# Reading a minibinder's interface with a DUF1643 protein, swap by swap

The surface this binder covers has two main parts: a short, largely hydrophobic helix with the loop leading into it, and a neighbouring stretch that mixes charged, polar and aromatic side chains. It belongs to a DUF1643 domain-containing protein from an unclassified Campylobacter. All structures and changes in binding described here are predictions, not measurements.

Target sequence: MDNQIKQDAIFSKDRKYRYVLTRIWDESKPMVAFVGLNPSIADENTTDKTISRCTNLAKFWGYGGFYMLNLFAMVSMCPTIICTADDPIGNENDQFIIEYSDKVDKVICMWGDKGRFNERGAQVYKMLKNKYCLKLNKSGEPSHTRGLGGNPEPIKF

Starting binder: QIEKPKPPANYASMSLDDQIAWTREMIAKTRRQLVEYGEDNPELIQILDFLKSTLDDLEEFKAAQ

This is the structural model for those sequences.
């Protein structure tokens, strides 16, 4: 029987930004981190498709939980908000990316081609130490999990 | 002054076809602004690239249905 131990998120005070989403099901196992483009609408009691996919991959690789981090921390129902907002990143986002990426066995980058916006993918790439992707796009950006079947192993990024 | 795309309040409840259509309109609007404000405007170029990538994602998702 599969038990979720922790489902948590760190938001800015005004809740415009989600800096970290946490899922833990086995505290005896190591953690992995994922770095996506931006937070989708996911709550602590339901799972969107990306969070469900990340859960299954992390379990398959032998991890006990994950952190979800993002290039842009602004919460939106429309991804286009990233290219129209004055501050799509959030002023604490870099601090959380560095802190939580240092806590994990591997960092899996999956932000897609839109990570080129404002050179943000390149900025975060320089912050991360032990970084991987599932597939490298022709653009040089790490692929999103959508459209990737099976259980790919992380490759060095 | 540059006019950035403003997502409709109901974007997430729109059909996939309507999301595609809105995204195409924003691409067209951004291209018209590039003609007006200069085709090398770096902010407009980045917005256009973002919108094009978004359109590609939506069309790929539609084709997989």
């Amino acid at each position: 029987m599969d038990n979720q131990i922790k489902q948590d998120a760190i938001f800015s005070k005004d809740r415009k930004y989600r800096y970290v989403l946490t899922r833990i099901w086995d505290e005896s196992k190591p953690m992995v981190a994922f770095v996506g483009l931006n937070p989708s609408i996911a709550d602590e009691n339901t799972t969107d498709k990306t969070i469900s996919r990340c859960t299954n991959l992390a379990k398959f690789w032998g991890y006990g939980g994950f952190y979800m981090l993002n290039l842009f921390a602004m919460v939106s129902m429309c991804p286009t908000i990233i290219c129209t907002a004055d501050d799509p990143i959030g002023n604490e986002n870099d601090q959380f990316i560095i802190e939580y990426s240092d806590k994990v066995d591997k960092v899996i980058c999956m932000w897609g081609d839109k990570g080129r916006f404002n050179e943000r993918g390149a900025q975060v790439y320089k912050m991360l130490k032990n970084k991987y992707c599932l597939k490298l796009n022709k653009s040089g950006e790490p692929s999103h999990t959508r459209g990737l079947g099976g259980n790919p192993e992380p490759i060095k990024f | 002054q540059i006019e950035k795309p403003k997502p409709p309040a109901n974007y997430a409840s729109m059909s996939l076809d309507d999301q595609i259509a809105w995204t195409r309109e924003m691409i067209a609007k951004t291209r018209r602004q590039l003609v007006e404000y200069g085709e090398d405007n770096p902010e407009l170029i980045q917005i256009l690239d973002f919108l094009k990538s978004t359109l590609d994602d939506l069309e790929e998702f539609k084709a997989a249905q």

The binder meets the target mainly through its N-terminal loop and second helix. It has 65 residues, and every target residue named here carries a higher number than that. Each mutant is compared with the parent, the best design up to that point.

## 1. Mutant P7I

Q: Binder P7, in the loop, rests against target C78. Is P7I a good or bad idea for binding?

A: A good idea: predicted affinity rises, and this mutant becomes the parent. I7 keeps C78 and also reaches T80 and I81. Its branched hydrocarbon probably covers more of this hydrophobic patch than the compact proline ring can.

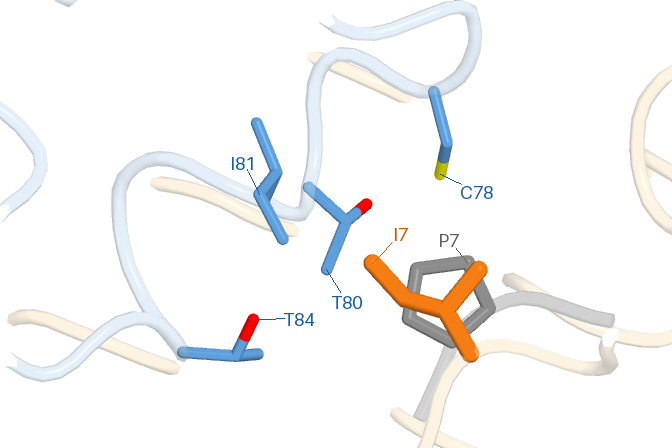
P7I beside target C78, T80, I81 and T84, with the old side chain gray, the new one orange and target residues blue. In every panel, a dashed line is a polar contact in that particular model; the text follows the consensus of the predictions, so the two can differ.

## 2. Mutant K4Y/F50Q

Q: Loop residue K4 touches target T84, while F50, on helix 2, nestles among P79, I82, C83, K114 and F117. Should we expect K4Y/F50Q to keep, gain or lose binding?

A: It is likely to lose a great deal, and the parent stays. No reliable bound arrangement emerges. Putting a polar amide where a ring bridges both parts of the site is the natural suspect, but K4Y may contribute.

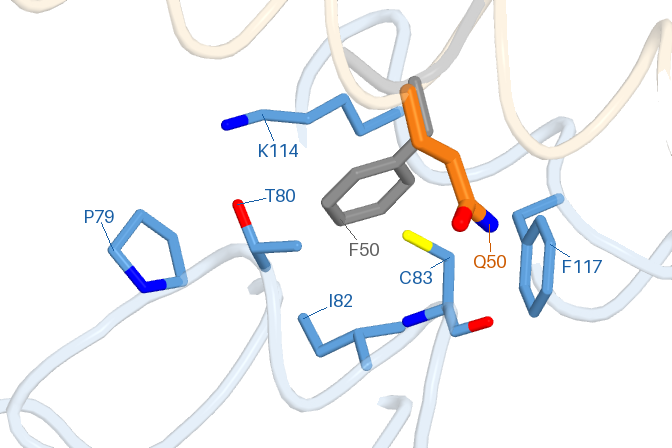
F50Q, overlaid on the parent's pose, with target P79, T80, I82, C83, K114 and F117.

## 3. Mutant K4E/I47D

Q: K4 lies against target T84, and I47, on helix 2, against C83. Is K4E/I47D a gain or a loss, in your view?

A: A large predicted loss, so both swaps are dropped. Again the binder cannot be placed with confidence. Burying a carboxylate against C83 would be costly, although the charge reversal at position 4 is not tested separately.

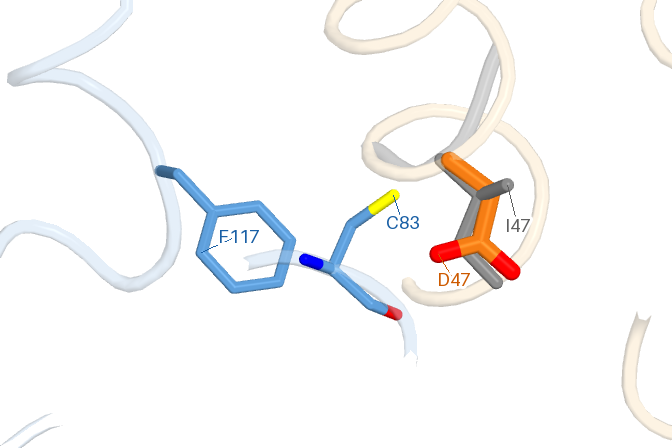
I47D, overlaid on the parent's pose, with target C83 and F117.

## 4. Mutant T54Q

Q: T54, on helix 2, hydrogen-bonds to target K114. Good idea or bad idea to try T54Q?

A: Good idea; computed binding improves, and this is the new parent. Q54 keeps the hydrogen bond and lies against P79 and K114, while binder D49 gains a salt bridge to R116. The longer side chain seems to add packing without giving up a polar partner for the lysine.

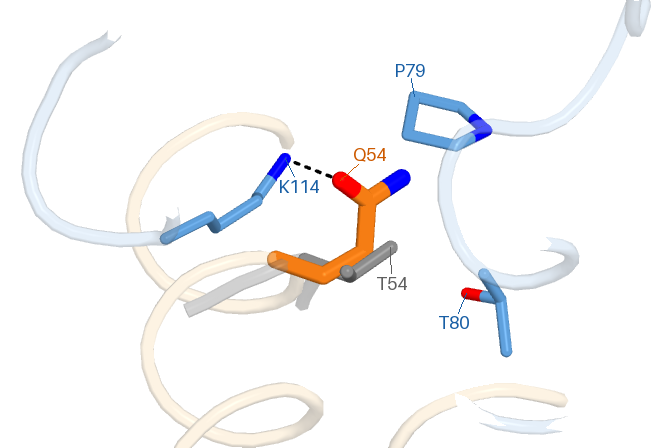
T54Q with target P79, T80 and K114.

## 5. Mutant D49E/D57Y

Q: On helix 2, D49 forms a salt bridge with target R116, and D57 with both K114 and R146. Would D49E/D57Y keep, gain or lose binding?

A: It is predicted to lose binding and is set aside. E49 finds no lasting partner, and Y57 merely leans on R146. The lost charge pairing probably explains the drop, though the two swaps cannot be weighed separately.

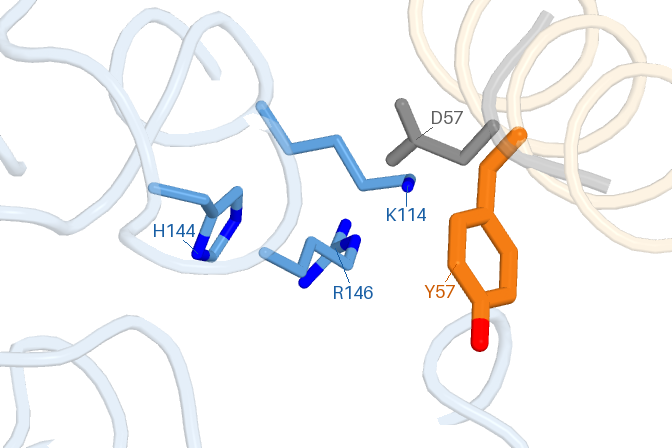
D57Y with target K114, H144 and R146.

## 6. Mutant S53A

Q: S53, on helix 2, sits against target K114. Would you call S53A a gain or a loss?

A: Seemingly neither; the prediction is a wash, and the parent stays. A53 only grazes D113 and K114. Binder Q46 loses a hydrogen bond to N118, and Q54 its packing with K114, at little apparent cost. The serine hydroxyl looks dispensable.

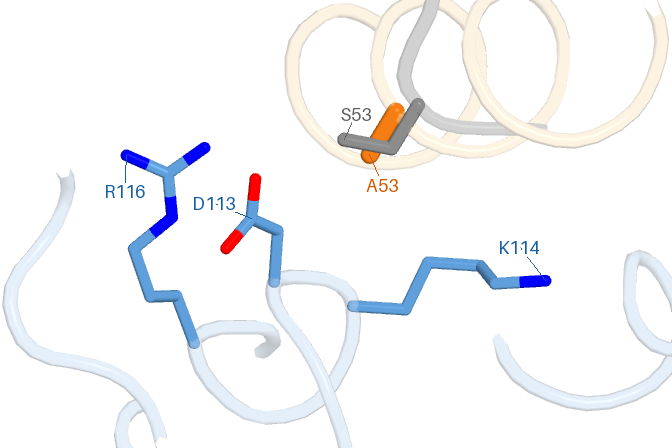
S53A with target D113, K114 and R116.

## 7. Mutant Y11F/D49E

Q: Loop residue Y11 touches target C78, and D49 pairs with R116. Is Y11F/D49E a good idea?

A: A bad one: modelled binding falls sharply, and neither swap is kept. F11 still meets C78, but E49 leaves R116, I7 slips off C78, and Q46 loses a bond to N118. The tyrosine hydroxyl might help position the loop, but D49E clouds that inference.

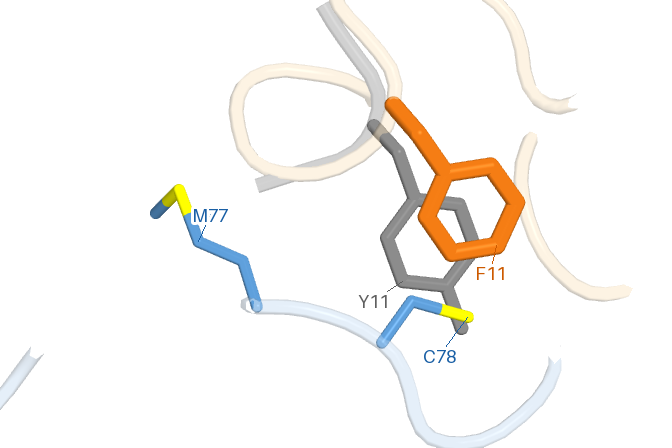
Y11F with target M77 and C78.

## 8. Mutant Q46H/L51M

Q: On helix 2, Q46 lies against target F117 and hydrogen-bonds to N118, including its backbone; L51 just brushes T80. What do you expect of Q46H/L51M?

A: A heavy loss of predicted binding, so the parent stands. M51 rests on T80 and H46 retains F117, but the bonds to N118 vanish. The rigid imidazole may not reach where the flexible amide does, though L51M could share the blame.

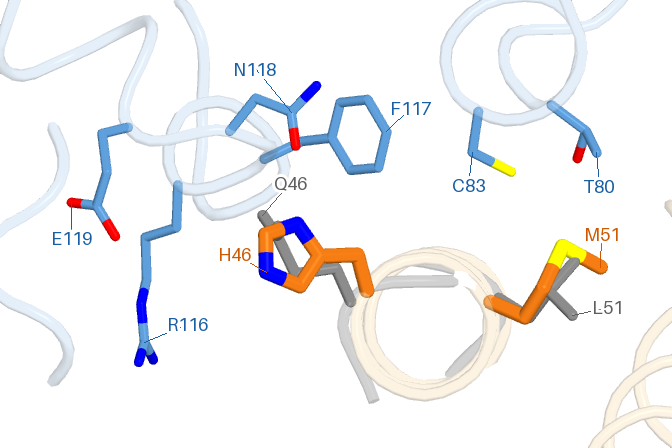
Q46H/L51M with target T80, C83, R116, F117, N118 and E119.

## 9. Mutant D49W/D57Q

Q: D49 pairs with target R116, and D57 with K114 and R146. Is D49W/D57Q a gain or a loss?

A: A loss in the prediction, and it is discarded. W49 spreads over K114, R116 and F117, Q57 hydrogen-bonds to K114, and Q46 gives up a bond to N118. The added surface apparently cannot make up for removing acids from a positively charged region.

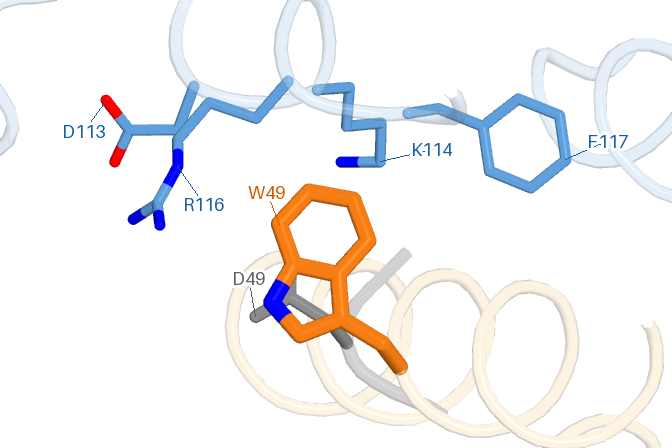
D49W with target D113, K114, R116 and F117.

## 10. Mutant R24K

Q: R24, on helix 1, has no regular partner on the target. Good idea or bad idea to try R24K?

A: Neither, really. Computed binding holds steady, and the parent is unchanged. K24 also stays clear of the target, as suits a charge-preserving swap outside the interface, although Q54 loses its packing with K114.

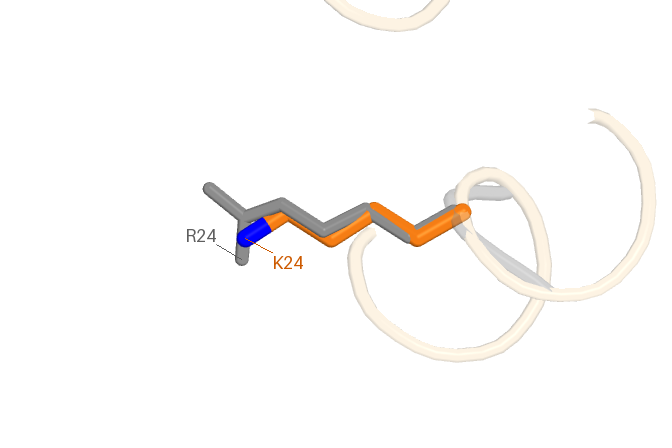
R24K, with no target residue near enough to be drawn.

## 11. Mutant A12F

Q: Loop residue A12 touches target M77. Is A12F likely to keep, gain or lose binding?

A: It is expected to lose binding, so alanine stays. F12 reaches both M77 and C78, and L51 meets C83, but Q46 loses a bond to N118. The bulky ring may nudge the binder out of position; the contacts alone do not settle it.

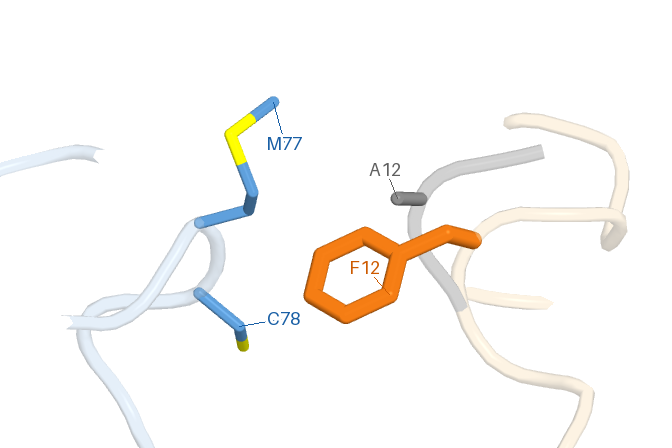
A12F with target M77 and C78.

## 12. Mutant P5T/Q54V

Q: Loop residue P5 rests on target T84, while Q54 touches P79 and hydrogen-bonds to K114. Gain or loss for P5T/Q54V?

A: A large computed loss, and the parent remains. T5 hardly reaches T84. V54 touches P79 and K114 but cannot hydrogen-bond. Although S53 picks up a bond to K114, the D49–R116 and D57–R146 salt bridges break. A looser loop, an unsuitable valine, or both could be responsible.

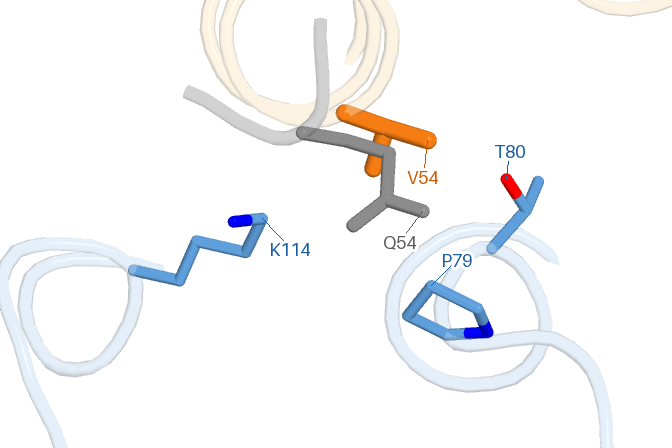
Q54V with target P79, T80 and K114.

## 13. Mutant A12D/S13A

Q: A12 touches target M77, and its loop neighbour S13 makes no lasting contact. Is A12D/S13A a good or bad idea?

A: Neither; predicted binding stays about level, and the swaps are not carried forward. D12 still touches M77, and A13 remains free. Position 12 may be exposed enough to accept a small charged residue more readily than a large ring.

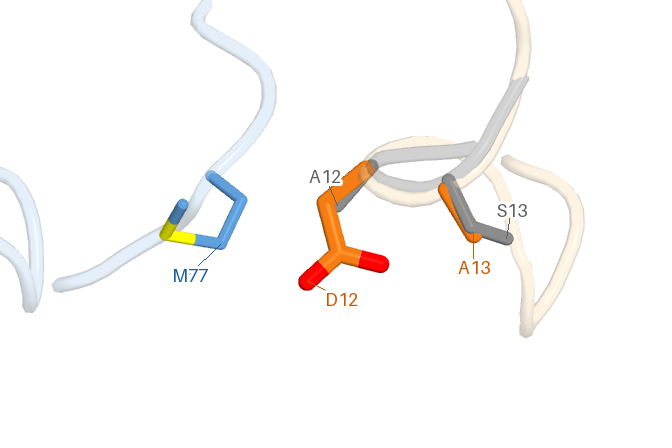
A12D/S13A with target M77.

## 14. Mutant Q46I

Q: Q46 lies against target F117 and hydrogen-bonds to N118. Should Q46I keep, gain or lose binding?

A: It is predicted to lose a great deal and is dropped. I46 keeps F117 but cannot bond to N118. Elsewhere, I7 and W22 leave T80, and D49 switches from R116 to K114. This lone swap suggests that the glutamine amide helps hold the binder in register.

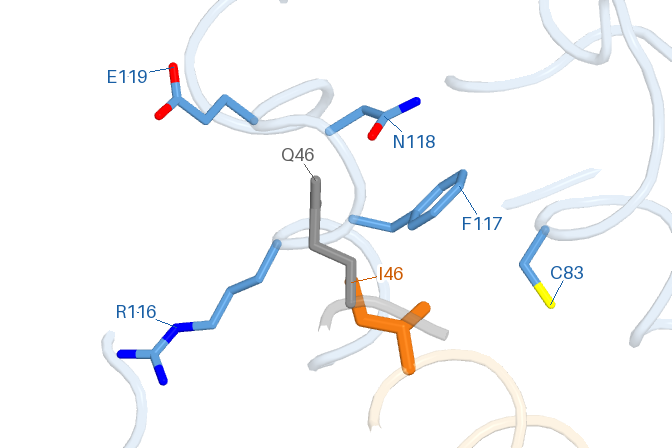
Q46I with target C83, R116, F117, N118 and E119.

## 15. Mutant S53A/F61E

Q: S53 sits against target K114, while F61, further along helix 2, has no persistent target contact. In your view, is S53A/F61E a gain or a loss?

A: A predicted gain, making this the new parent. A53 touches D113 and K114, and D57 gains a hydrogen bond to H144. The D49–R116 bridge, Q54's packing with K114 and one Q46–N118 bond go, but Q46 still holds the N118 backbone.

Since S53A alone changes little, F61E seems to matter, yet E61 makes no steady contact either. Longer-range attraction to the target's basic residues is one possibility.

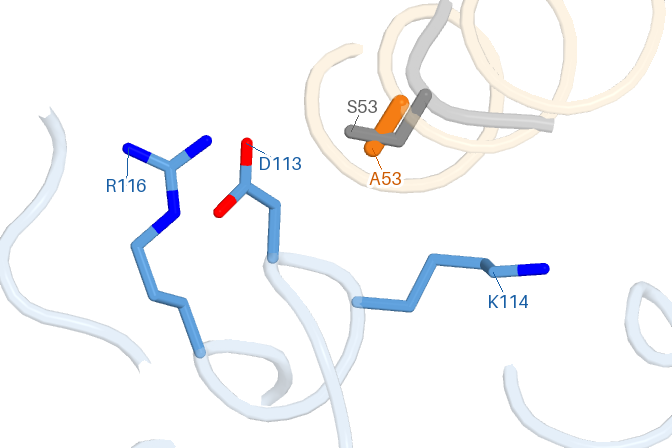
S53A with target D113, K114 and R116.

## 16. Mutant A53S

Q: A53 now touches target D113 and K114. Is going back with A53S a good idea?

A: Neither good nor bad: modelled binding holds, and the parent keeps alanine. S53 touches K114 and hydrogen-bonds to R116, while the D49 bridge and the missing Q46 bond return. Either small residue seems to serve, which again points to F61E as the source of the preceding gain.

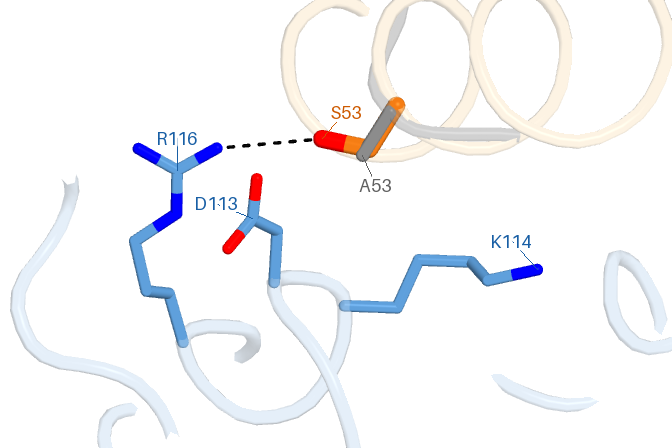
A53S with target D113, K114 and R116.

## 17. Mutant R24E/Q54D

Q: R24 lies outside the interface, while Q54 touches target P79 and hydrogen-bonds to K114. Will R24E/Q54D keep, gain or lose binding?

A: It is expected to keep it, and the parent stays. E24 remains out of contact. D54 gives up P79 but rests against K114 and forms a salt bridge with it, plausibly an even trade.

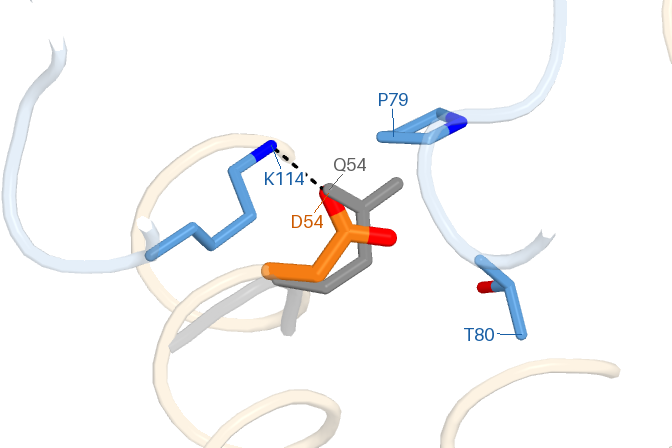
Q54D with target P79, T80 and K114.

## 18. Mutant D57H

Q: D57 forms a salt bridge with target K114 and a hydrogen bond with H144. Would you count D57H a gain or a loss?

A: A computed loss, so aspartate stays. H57 leaves both partners to lean on R146 and hydrogen-bond to it. As with the mutants carrying tyrosine or glutamine here, a largely neutral side chain seems a poor substitute for the negative charge.

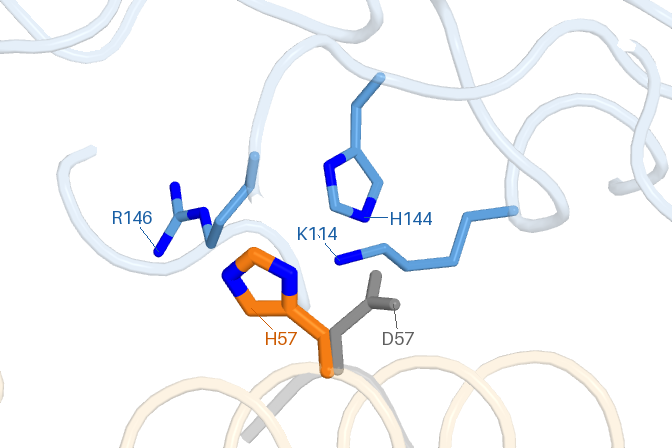
D57H with target K114, H144 and R146.

## 19. Mutant Y11R

Q: Y11 rests against target C78. Good idea or bad idea to try Y11R?

A: Bad idea; predicted binding drops, and the swap is not kept. R11 only skims M77 and C78, while P5 loses T80, I7 loses C78 and A12 loses M77. Tyrosine probably braces the loop in a way that flexible, charged arginine cannot.

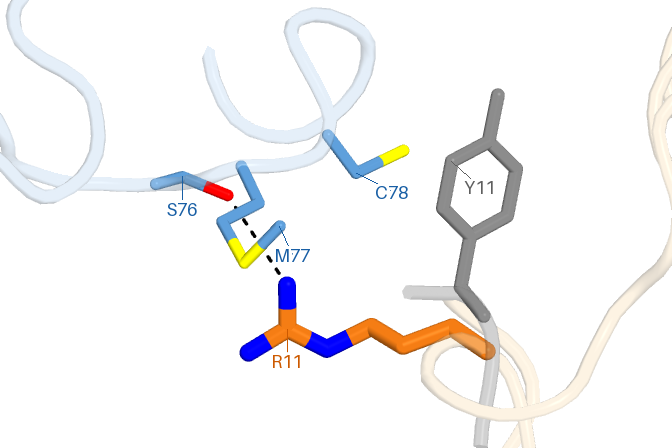
Y11R with target S76, M77 and C78.

## The best design and what this target wants

The best design is mutant 15, carrying P7I/S53A/T54Q/F61E. It is predicted to bind far better than the starting binder, with a confidently modelled interface.

Final binder: QIEKPKIPANYASMSLDDQIAWTREMIAKTRRQLVEYGEDNPELIQILDFLKAQLDDLEEEKAAQ

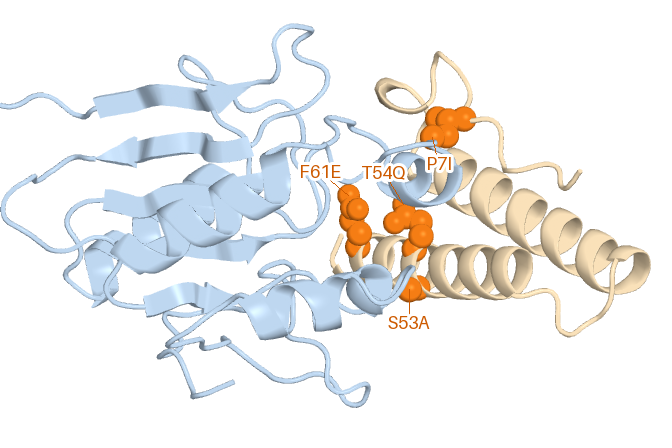
The final complex, with the target pale blue, the binder pale orange and side chains that differ from the start as orange spheres.

Over the target's M77–T84 stretch, the predictions favor hydrophobic coverage: isoleucine at binder position 7, tyrosine at 11 and a small residue at 12, with P5 and W22 alongside. F50 and I47 form the hydrophobic centre, though the evidence for each comes from a double swap.

Around target K114 and N118, they favor well-placed polar groups. Position 46 wants glutamine to reach the N118 backbone, 54 a partner for K114 such as glutamine or aspartate, and 57 an acid. Position 53 accepts alanine or serine, and glutamate appears preferable to phenylalanine at 61.

The predictions argue against polar residues in the hydrophobic centre, a large ring at 12, replacing Y11 or Q46, and neutralizing D57. Extra contacts are no guarantee of better computed binding, especially when they displace a hydrogen bond or charge pair that helps position the binder.